# An antibody Fv against a DUF493 family protein

The target is a DUF493 family protein from a Flavobacteriales bacterium, possibly a single domain of it: MRIFAADMDDEKREDLRQKLEAFHTWPSVYIYKFIFPTDIDKLAELKERFPEDVEYSLKSSSTGKYTSVTIKEMVLSADVIFQRYEDVSEIEGIISL

The starting binder is an antibody Fv: VH: QVQLVQSGAEVKKPGSSVKVSCKASGGSFRNAAFSWVRQAPGQGLEWMGWILPFIGDANYAQKFQGRVIITADESSNTAYMELNSLKSEDTAVYYCAKTENAFAFLGLDDDLPWDEIWGQGTMVTVSS VL: DIVLTQTPLSLPVSLGDQASISCRSSQSLVNSDGNNILHWYLQKPGQSPKLLIYKASNRASGVPDRFSGSGSGTDFTLKISRVEAEDLGVYFCSQSLTDDNFTFGAGTKLELK

The predicted pose of the binder on its target:
Amino acid sequence: MRIFAADMDDEKREDLRQKLEAFHTWPSVYIYKFIFPTDIDKLAELKERFPEDVEYSLKSSSTGKYTSVTIKEMVLSADVIFQRYEDVSEIEGIISL
Amino acid sequence: QVQLVQSGAEVKKPGSSVKVSCKASGGSFRNAAFSWVRQAPGQGLEWMGWILPFIGDANYAQKFQGRVIITADESSNTAYMELNSLKSEDTAVYYCAKTENAFAFLGLDDDLPWDEIWGQGTMVTVSS
Amino acid sequence: DIVLTQTPLSLPVSLGDQASISCRSSQSLVNSDGNNILHWYLQKPGQSPKLLIYKASNRASGVPDRFSGSGSGTDFTLKISRVEAEDLGVYFCSQSLTDDNFTFGAGTKLELK
Repeated sequence: MRIFAADMDDEKREDLRQKLEAFHTWPSVYIYKFIFPTDIDKLAELKERFPEDVEYSLKSSSTGKYTSVTIKEMVLSADVIFQRYEDVSEIEGIISL
Repeated sequence: QVQLVQSGAEVKKPGSSVKVSCKASGGSFRNAAFSWVRQAPGQGLEWMGWILPFIGDANYAQKFQGRVIITADESSNTAYMELNSLKSEDTAVYYCAKTENAFAFLGLDDDLPWDEIWGQGTMVTVSS
Repeated sequence: DIVLTQTPLSLPVSLGDQASISCRSSQSLVNSDGNNILHWYLQKPGQSPKLLIYKASNRASGVPDRFSGSGSGTDFTLKISRVEAEDLGVYFCSQSLTDDNFTFGAGTKLELK
């Protein structure tokens, strides 16, 4: 399970960076997962934080009230991943996996 | 590890309200789902509703719509269930249950395990 | 509402017996991913329910391998290969197929003869 917090202190951030560097050879495909109440504007806000050409897939909860978005991005470094999570943290009502 | 501790037993009069608390420790409060289930004496289990703390939205069983309010407070890691207009038929043990990950709870990730922990239960007795 | 019908309602056993409990659903519990959204719980006397099996056949953490779940669609079974004293209590099946309508079976009491 991945837990990523945009407000991690520098020590925790550097420890996570080192783990990412140990598990990946760059460039590497990284997979992000997010969930939010179903909202076309929220989806648009999320998409704005990523390059236009990343791979997206959507899934709805059984009643359609919640949307999960899976994003696959070819990333050049752990710093890109940190930046994406920081950018997404600005959006209210979203959690990441 | 993860624990849920509920508030103590209550005795209530018909027409009044009760608010039961469920304090979580361990794991993530924000990323979990919290459900409320009740059990009348000698009876089976009845789902009342659930809440996702990350957005504060609750979902209620139709039977309880309009009488139950489920809330979550991230600052205290506590979920609440308030049941209004109490009747003698509401006499039951009220349980909270935490599912550790909202993705698993909502069926949005098939690879995640369903980890679930229940509180000890809160007896609510409604009598005149 | 999805009705879950458990049989038997009472199951007398001796320690060491194999036990089998049935749960039948009024409609299919298969979701869009092909998973069966049926769960099994044990409630021991005086205790909260405890999850045993989720999504028909997956054992929850810490649950002994003498418990197994099977079935699909509308017909589900919980088996206990060798009943121990700690297994006595009431077993409930539950479904959470739609996120706004969860229901439970009436329960099956596993008790000593």

The site has a largely hydrophobic strand surface around I35 and P37, flanked by K33 and the C-terminal stretch from G93 to L97. Beside it, a polar loop from S61 to K65 runs between K59 and Y66. CDR-H2 and CDR-H3 cover the strands, while CDR-L3 meets the polar loop.

Binder residues are labelled HC (heavy chain) or LC (light chain) and numbered sequentially along each chain. Unlabelled residues belong to the target. Each trial is compared with the parent, the best design up to that point. Nothing here was made or tested, and all structures and binding effects are predictions.

## Trial 1

Together, HC W50->V and HC L106->Q are expected to hurt binding badly. In the parent, HC W50 in CDR-H2 lies against Y66, and HC L106 in CDR-H3 touches both Y66 and I35. Shrinking one and making the other polar plausibly strips hydrophobic cover from the tyrosine. The mutant cannot be placed reliably on the target, so this reading rests on the old contacts alone.

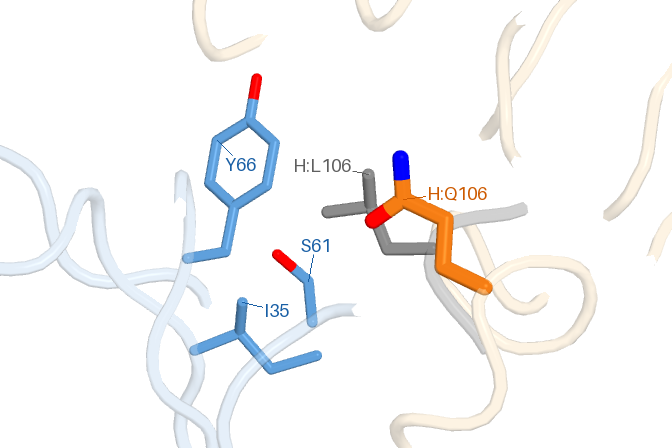
HC L106->Q near I35, S61 and Y66, with the old side chain gray, the new one orange and target residues blue. Dashes in these pictures mark polar contacts in a single prediction; some don't hold up in repeat predictions, and the text doesn't count them.

## Trial 2

HC G107->N with LC D99->E is expected to help. The CDR-H3 mutation preserves a backbone hydrogen bond to K59. In CDR-L3, LC D99 already hydrogen-bonds to S61 and T63 and, through backbone, to S62. Glutamate keeps these and adds bonds to S62 and the T63 backbone, although LC D100 slips off T63.

The longer carboxylate probably reaches the loop's hydrogen-bond donors more easily, but neither mutation is tried alone. Both are carried forward.

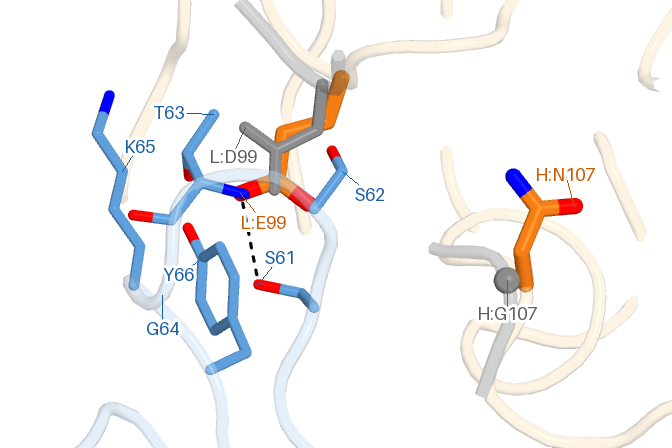
LC D99->E and HC G107->N, with the target segment from S61 to Y66.

## Trial 3

On its own, HC F103->L is expected to hurt. This CDR-H3 phenylalanine nests among K33, F34, I35, I95, S96 and L97. Leucine retains K33, I35 and L97 but misses the rest, and HC R30 and HC N31 also lose I95. Hydrophobicity alone seems insufficient where a flat ring spans the strand and the C-terminal stretch.

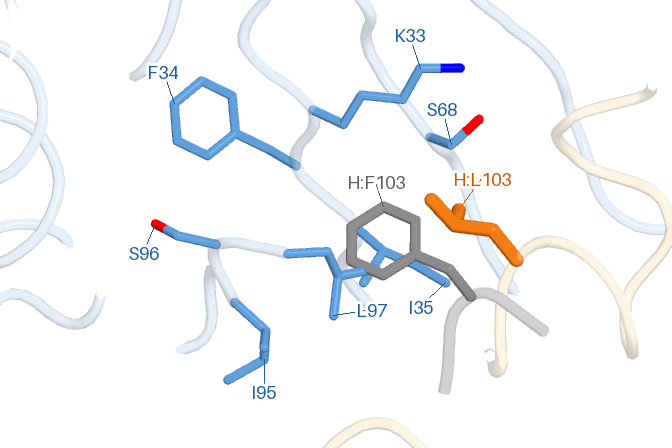
HC F103->L among K33, F34, I35, I95, S96 and L97.

## Trial 4

Pairing HC F103->Y with HC L112->N is expected to hurt binding. Tyrosine gains a hydrogen bond to the I95 backbone but gives up K33, F34 and S96, perhaps because the ring shifts to accommodate its hydroxyl. Further along CDR-H3, asparagine abandons the hydrophobic contact that HC L112 makes with L97. Either loss could outweigh the new bond.

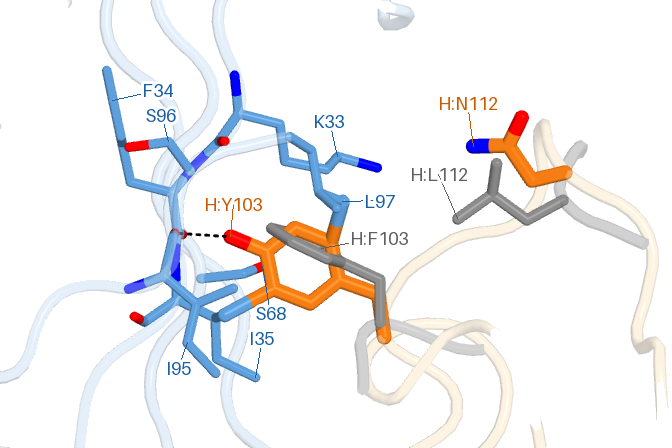
HC F103->Y and HC L112->N near K33, I35, I95 and L97.

## Trial 5

The single mutation HC L106->V is expected to hurt. Leucine rests on Y66, whereas the shorter valine only grazes S61, which suggests that this position needs reach. A new hydrogen bond from HC N59 to Y66 does not compensate. HC R30 also leaves I95, and HC F54 leaves F36 and P37, distant losses that may reflect a general loosening.

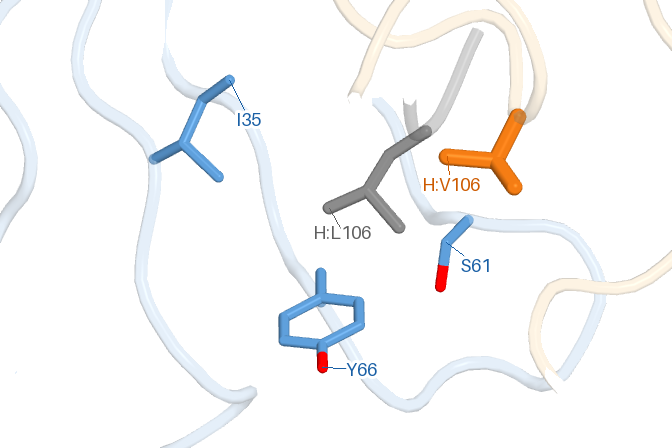
HC L106->V beside I35, S61 and Y66.

## Trial 6

HC F54->Y, HC N59->P and HC L108->I are expected to hurt as a set. In CDR-H2, HC F54 covers I35 to P37 and G93 to I95. Tyrosine hydrogen-bonds to the G93 backbone but packs only against G93 and I94. Proline removes the HC N59 hydrogen bond to K65.

In CDR-H3, isoleucine keeps I35 and S68 and forms a backbone bond to K59, but loses the leucine's packing along K59 to S61. Lost packing is a likely cause, though it cannot be assigned to one mutation.

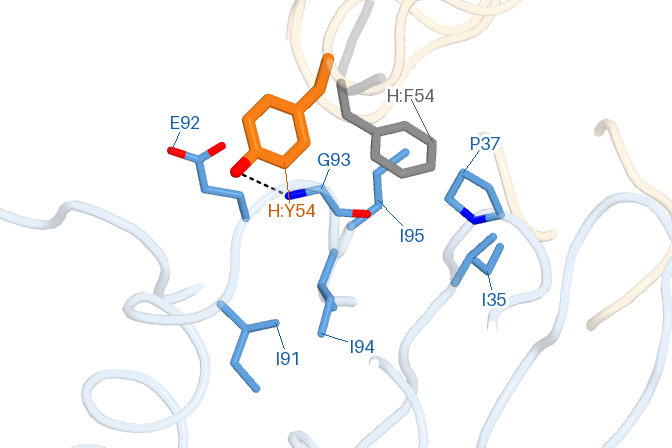
HC F54->Y with I35, P37 and the stretch from I91 to I95.

## Trial 7

The combination of HC A102->S, LC D33->I and LC T98->S is expected to hurt. Both serines remain marginal, like the residues they replace: HC S102 skims I35 and I95, and LC S98 skims S62 and T63. The clearest chemical change is in CDR-L1, where LC D33 forms a salt bridge with K59. Isoleucine offers the lysine no counter-charge and makes no lasting contact, so it is the leading suspect.

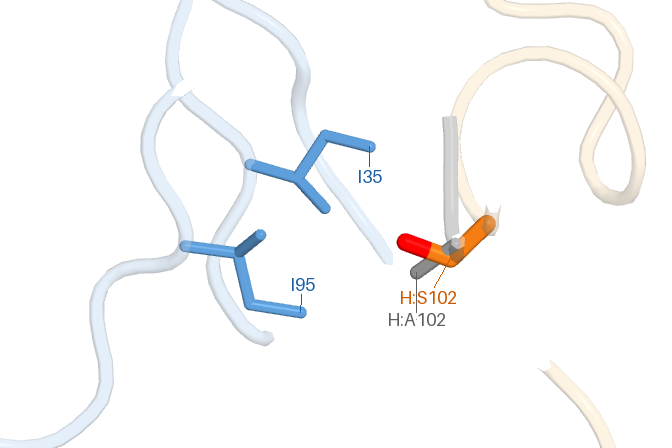
HC A102->S next to I35 and I95.

## Trial 8

With HC F103->I and LC E99->N, the mutations are expected to hurt severely. No dependable model of the complex emerges. One mutation removes the ring beside I35 and L97, and the other puts a shorter, neutral amide at the S61 to T63 loop. Disturbing both regions at once may leave too little to orient the Fv.

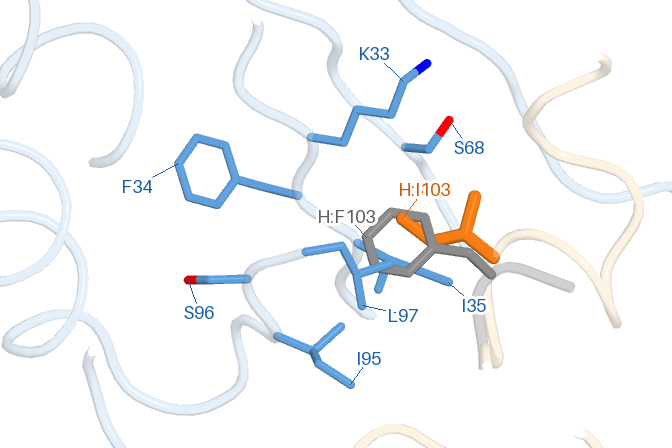
HC F103->I with K33, F34, I35 and I95 to L97.

## Trial 9

HC F103->L plus HC D110->W is expected to hurt greatly. Leucine now holds only I35 and L97, and HC F54 loses F36, P37 and I94. Tryptophan, like the aspartate before it, has only a glancing contact with K59. A new salt bridge from HC D109 to R2 brings no rescue.

The setback exceeds that of HC F103->L alone, so replacing an acid near K59 with a bulky ring probably adds a cost of its own.

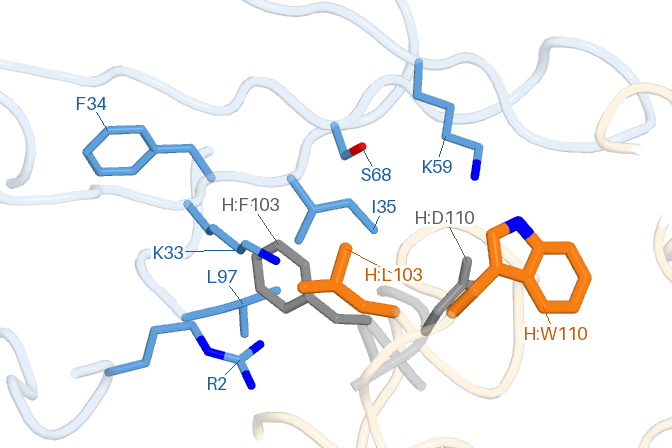
HC F103->L and HC D110->W, with R2, K33, I35, K59 and L97.

## Trial 10

The adjacent mutations HC A102->G and HC F103->N are expected to hurt a great deal. Glycine gives up the alanine's faint contact with I35 and I95 and may make CDR-H3 more flexible. The small, polar asparagine touches only I35 and L97, which are poor partners for an amide. The Fv shifts on the target, and HC W50 parts from Y66.

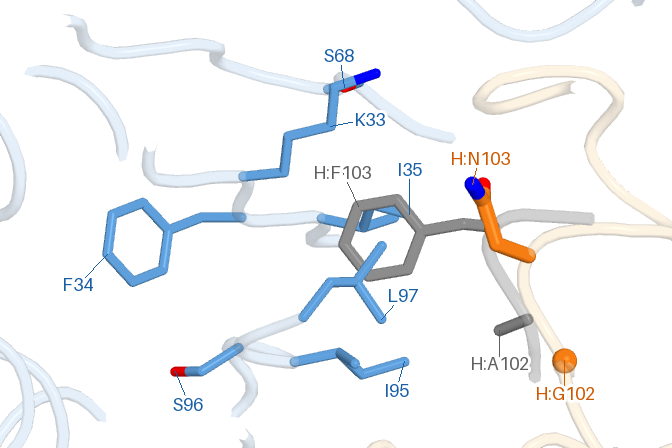
HC F103->N and HC A102->G near K33, I35, I95 and L97.

## Trial 11

Taken together, HC N31->D, HC I55->L and LC D33->L are expected to hurt. In CDR-H1, aspartate keeps little of the asparagine's contact with I95. In CDR-H2, leucine retains P37 and adds Y66, although neighbouring HC F54 loses F36 and P37. LC L33 cannot form the salt bridge to K59. That loss echoes trial 7 and supports a role for the acid, without isolating it.

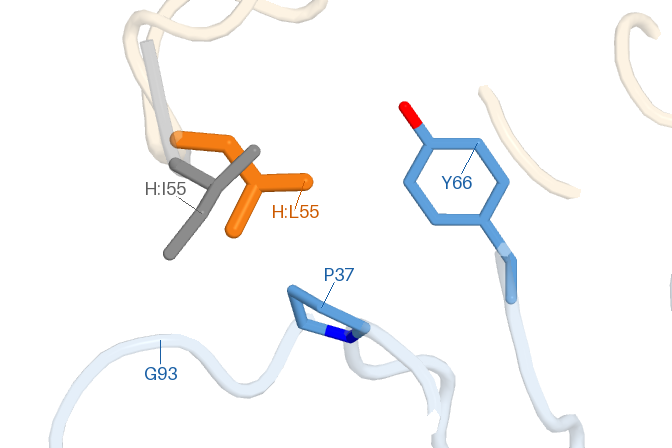
HC I55->L beside P37, Y66 and G93.

## Trial 12

HC W114->M, LC N31->D and LC N101->S are expected to leave binding about the same. These positions, in CDR-H3, CDR-L1 and CDR-L3 respectively, have no persistent contact with the target before or after mutation. LC L97 gains a backbone hydrogen bond to S62 without evident benefit, and the parent is kept.

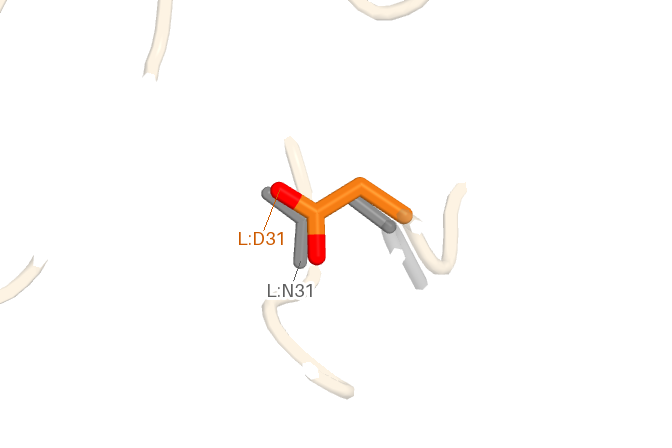
LC N31->D, with no target residue close enough to be drawn.

## Trial 13

By itself, HC F103->W is expected to hurt. The indole touches I35, I95 and L97 but loses K33, F34 and S96, while HC F54 draws away from F36 and P37. Since both the smaller leucine and the larger tryptophan fall short as single mutations, the pocket appears to select for the shape of a phenyl ring.

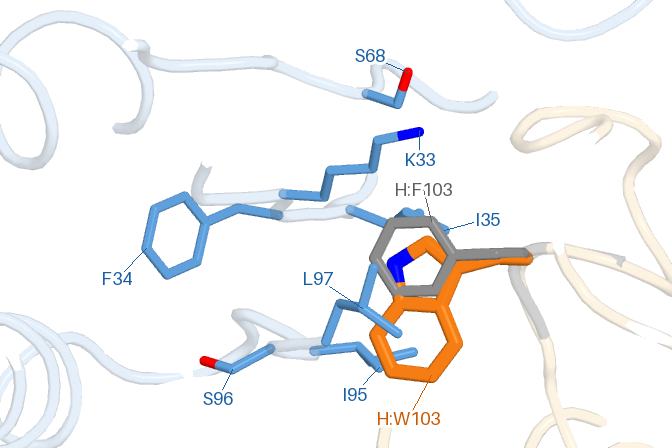
HC F103->W among K33, F34, I35, I95, S96 and L97.

## Trial 14

HC N31->I combined with HC L52->Y is expected to hurt heavily. Isoleucine keeps the CDR-H1 contact with I95, and in CDR-H2 tyrosine keeps the leucine's contact with Y66 while also reaching I95. Meanwhile HC R30 loses I95, and HC F54 loses F36 and P37. Crowding is possible, but the same losses accompany milder setbacks, so the contacts do not explain the size of this one.

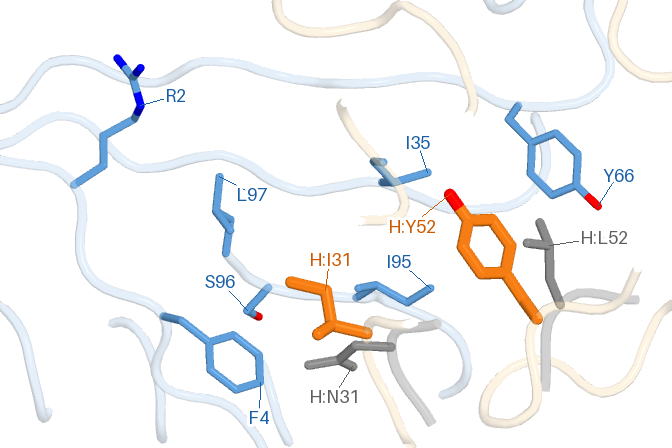
HC N31->I and HC L52->Y near I35, Y66, I95 and L97.

## Trial 15

LC N101->I is expected to help. Neither residue has a stable contact with the target from this CDR-L3 position. Nearby LC D100 regains T63, while HC N59 loses its hydrogen bond to K65. Isoleucine may settle the loop in a way that asparagine does not, but the contacts leave the cause open. The mutant becomes the parent.

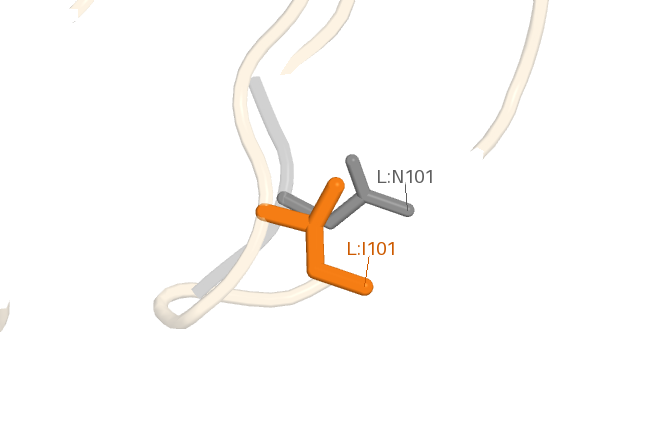
LC N101->I, with no target residue near enough to appear.

## Trial 16

Introducing HC N31->H alongside HC F103->L is expected to hurt. Histidine contacts L97 where asparagine contacted I95, and leucine again misses F34, I95 and S96. HC R30 loses both its packing against I95 and its hydrogen bond to the I94 backbone. The outcome resembles trial 3, so histidine does not appear to make up for the missing phenyl ring.

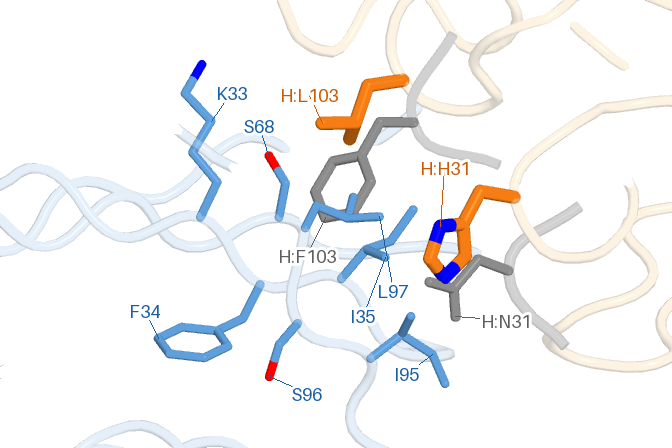
HC F103->L and HC N31->H with K33, F34, I35 and I95 to L97.

## Trial 17

The lone mutation HC D57->M is expected to hurt. In the parent, this CDR-H2 aspartate hydrogen-bonds to Y66. Methionine lies against P37 instead, and LC E99 loses its bond to the T63 backbone. A carboxylate is a good acceptor for a tyrosine hydroxyl, and the added hydrophobic contact apparently cannot replace it.

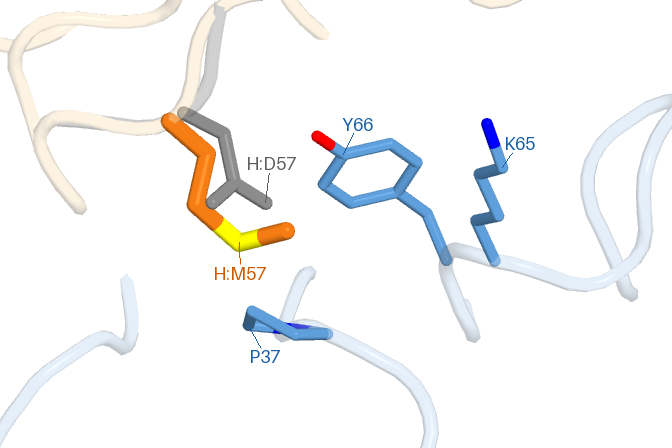
HC D57->M near P37, K65 and Y66.

## Trial 18

HC I55->V, HC G56->N and HC L112->V are jointly expected to help. HC V55 keeps P37 and adds G93, HC N56 stays clear of the target as the glycine did, and HC V112 still meets L97. The gain comes even though HC F103 loses I95 and HC D110 loses a salt bridge that it makes with K59 in the parent.

Smaller hydrophobic side chains may let the loops sit more snugly, but no mutation can be credited separately. All three are kept.

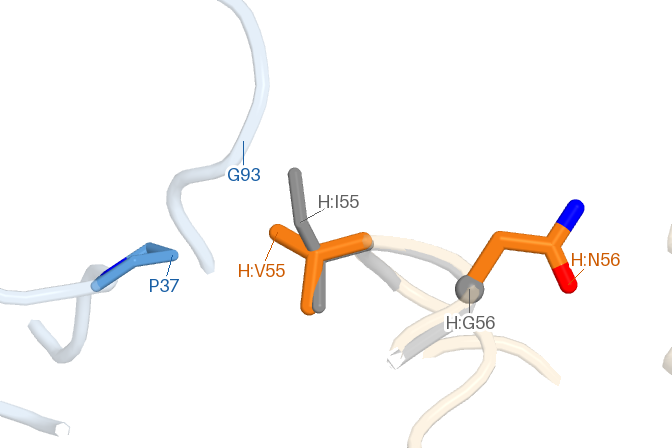
HC I55->V and HC G56->N beside P37 and G93.

## What this target wants from a binder

The best design is that of trial 18, which carries HC I55->V, HC G56->N, HC G107->N, HC L112->V, LC D99->E and LC N101->I. It has a confidently modelled interface and is predicted to bind far better than the starting Fv.

Final sequence: VH: QVQLVQSGAEVKKPGSSVKVSCKASGGSFRNAAFSWVRQAPGQGLEWMGWILPFVNDANYAQKFQGRVIITADESSNTAYMELNSLKSEDTAVYYCAKTENAFAFLNLDDDVPWDEIWGQGTMVTVSS VL: DIVLTQTPLSLPVSLGDQASISCRSSQSLVNSDGNNILHWYLQKPGQSPKLLIYKASNRASGVPDRFSGSGSGTDFTLKISRVEAEDLGVYFCSQSLTEDIFTFGAGTKLELK

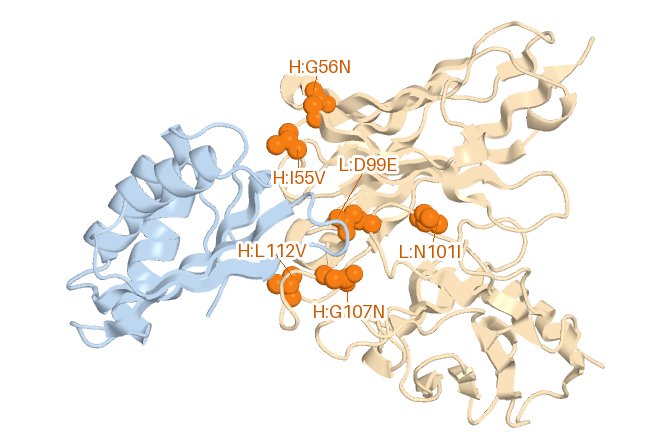
The final complex, with the target pale blue, the binder pale orange and side chains that differ from the start as orange spheres.

On the hydrophobic surface, the predictions favor phenylalanine at HC F103, between the K33 to I35 strand and L97. HC F54 covers the adjoining patch and HC L108 links I35 to the polar loop, though each is varied only in combination. Valines suffice at the edges, with HC V55 on P37 and HC V112 on L97. Around Y66, the favored arrangement is packing from HC W50, HC L52 and HC L106, with a hydrogen bond from HC D57.

On the polar side, the predictions favor carboxylates: LC E99 at the S61 to T63 loop and LC D33 at K59. HC D109 pairs with K33 but is never varied. Isoleucine is favored at LC position 101, apparently for indirect reasons.

The predictions argue against resizing HC F103, shortening HC L106 and replacing HC D57 with a hydrophobic side chain. With less certainty, they also disfavor removing the acids near K59, adding bulk at HC L52 and trading broad packing for an isolated hydrogen bond.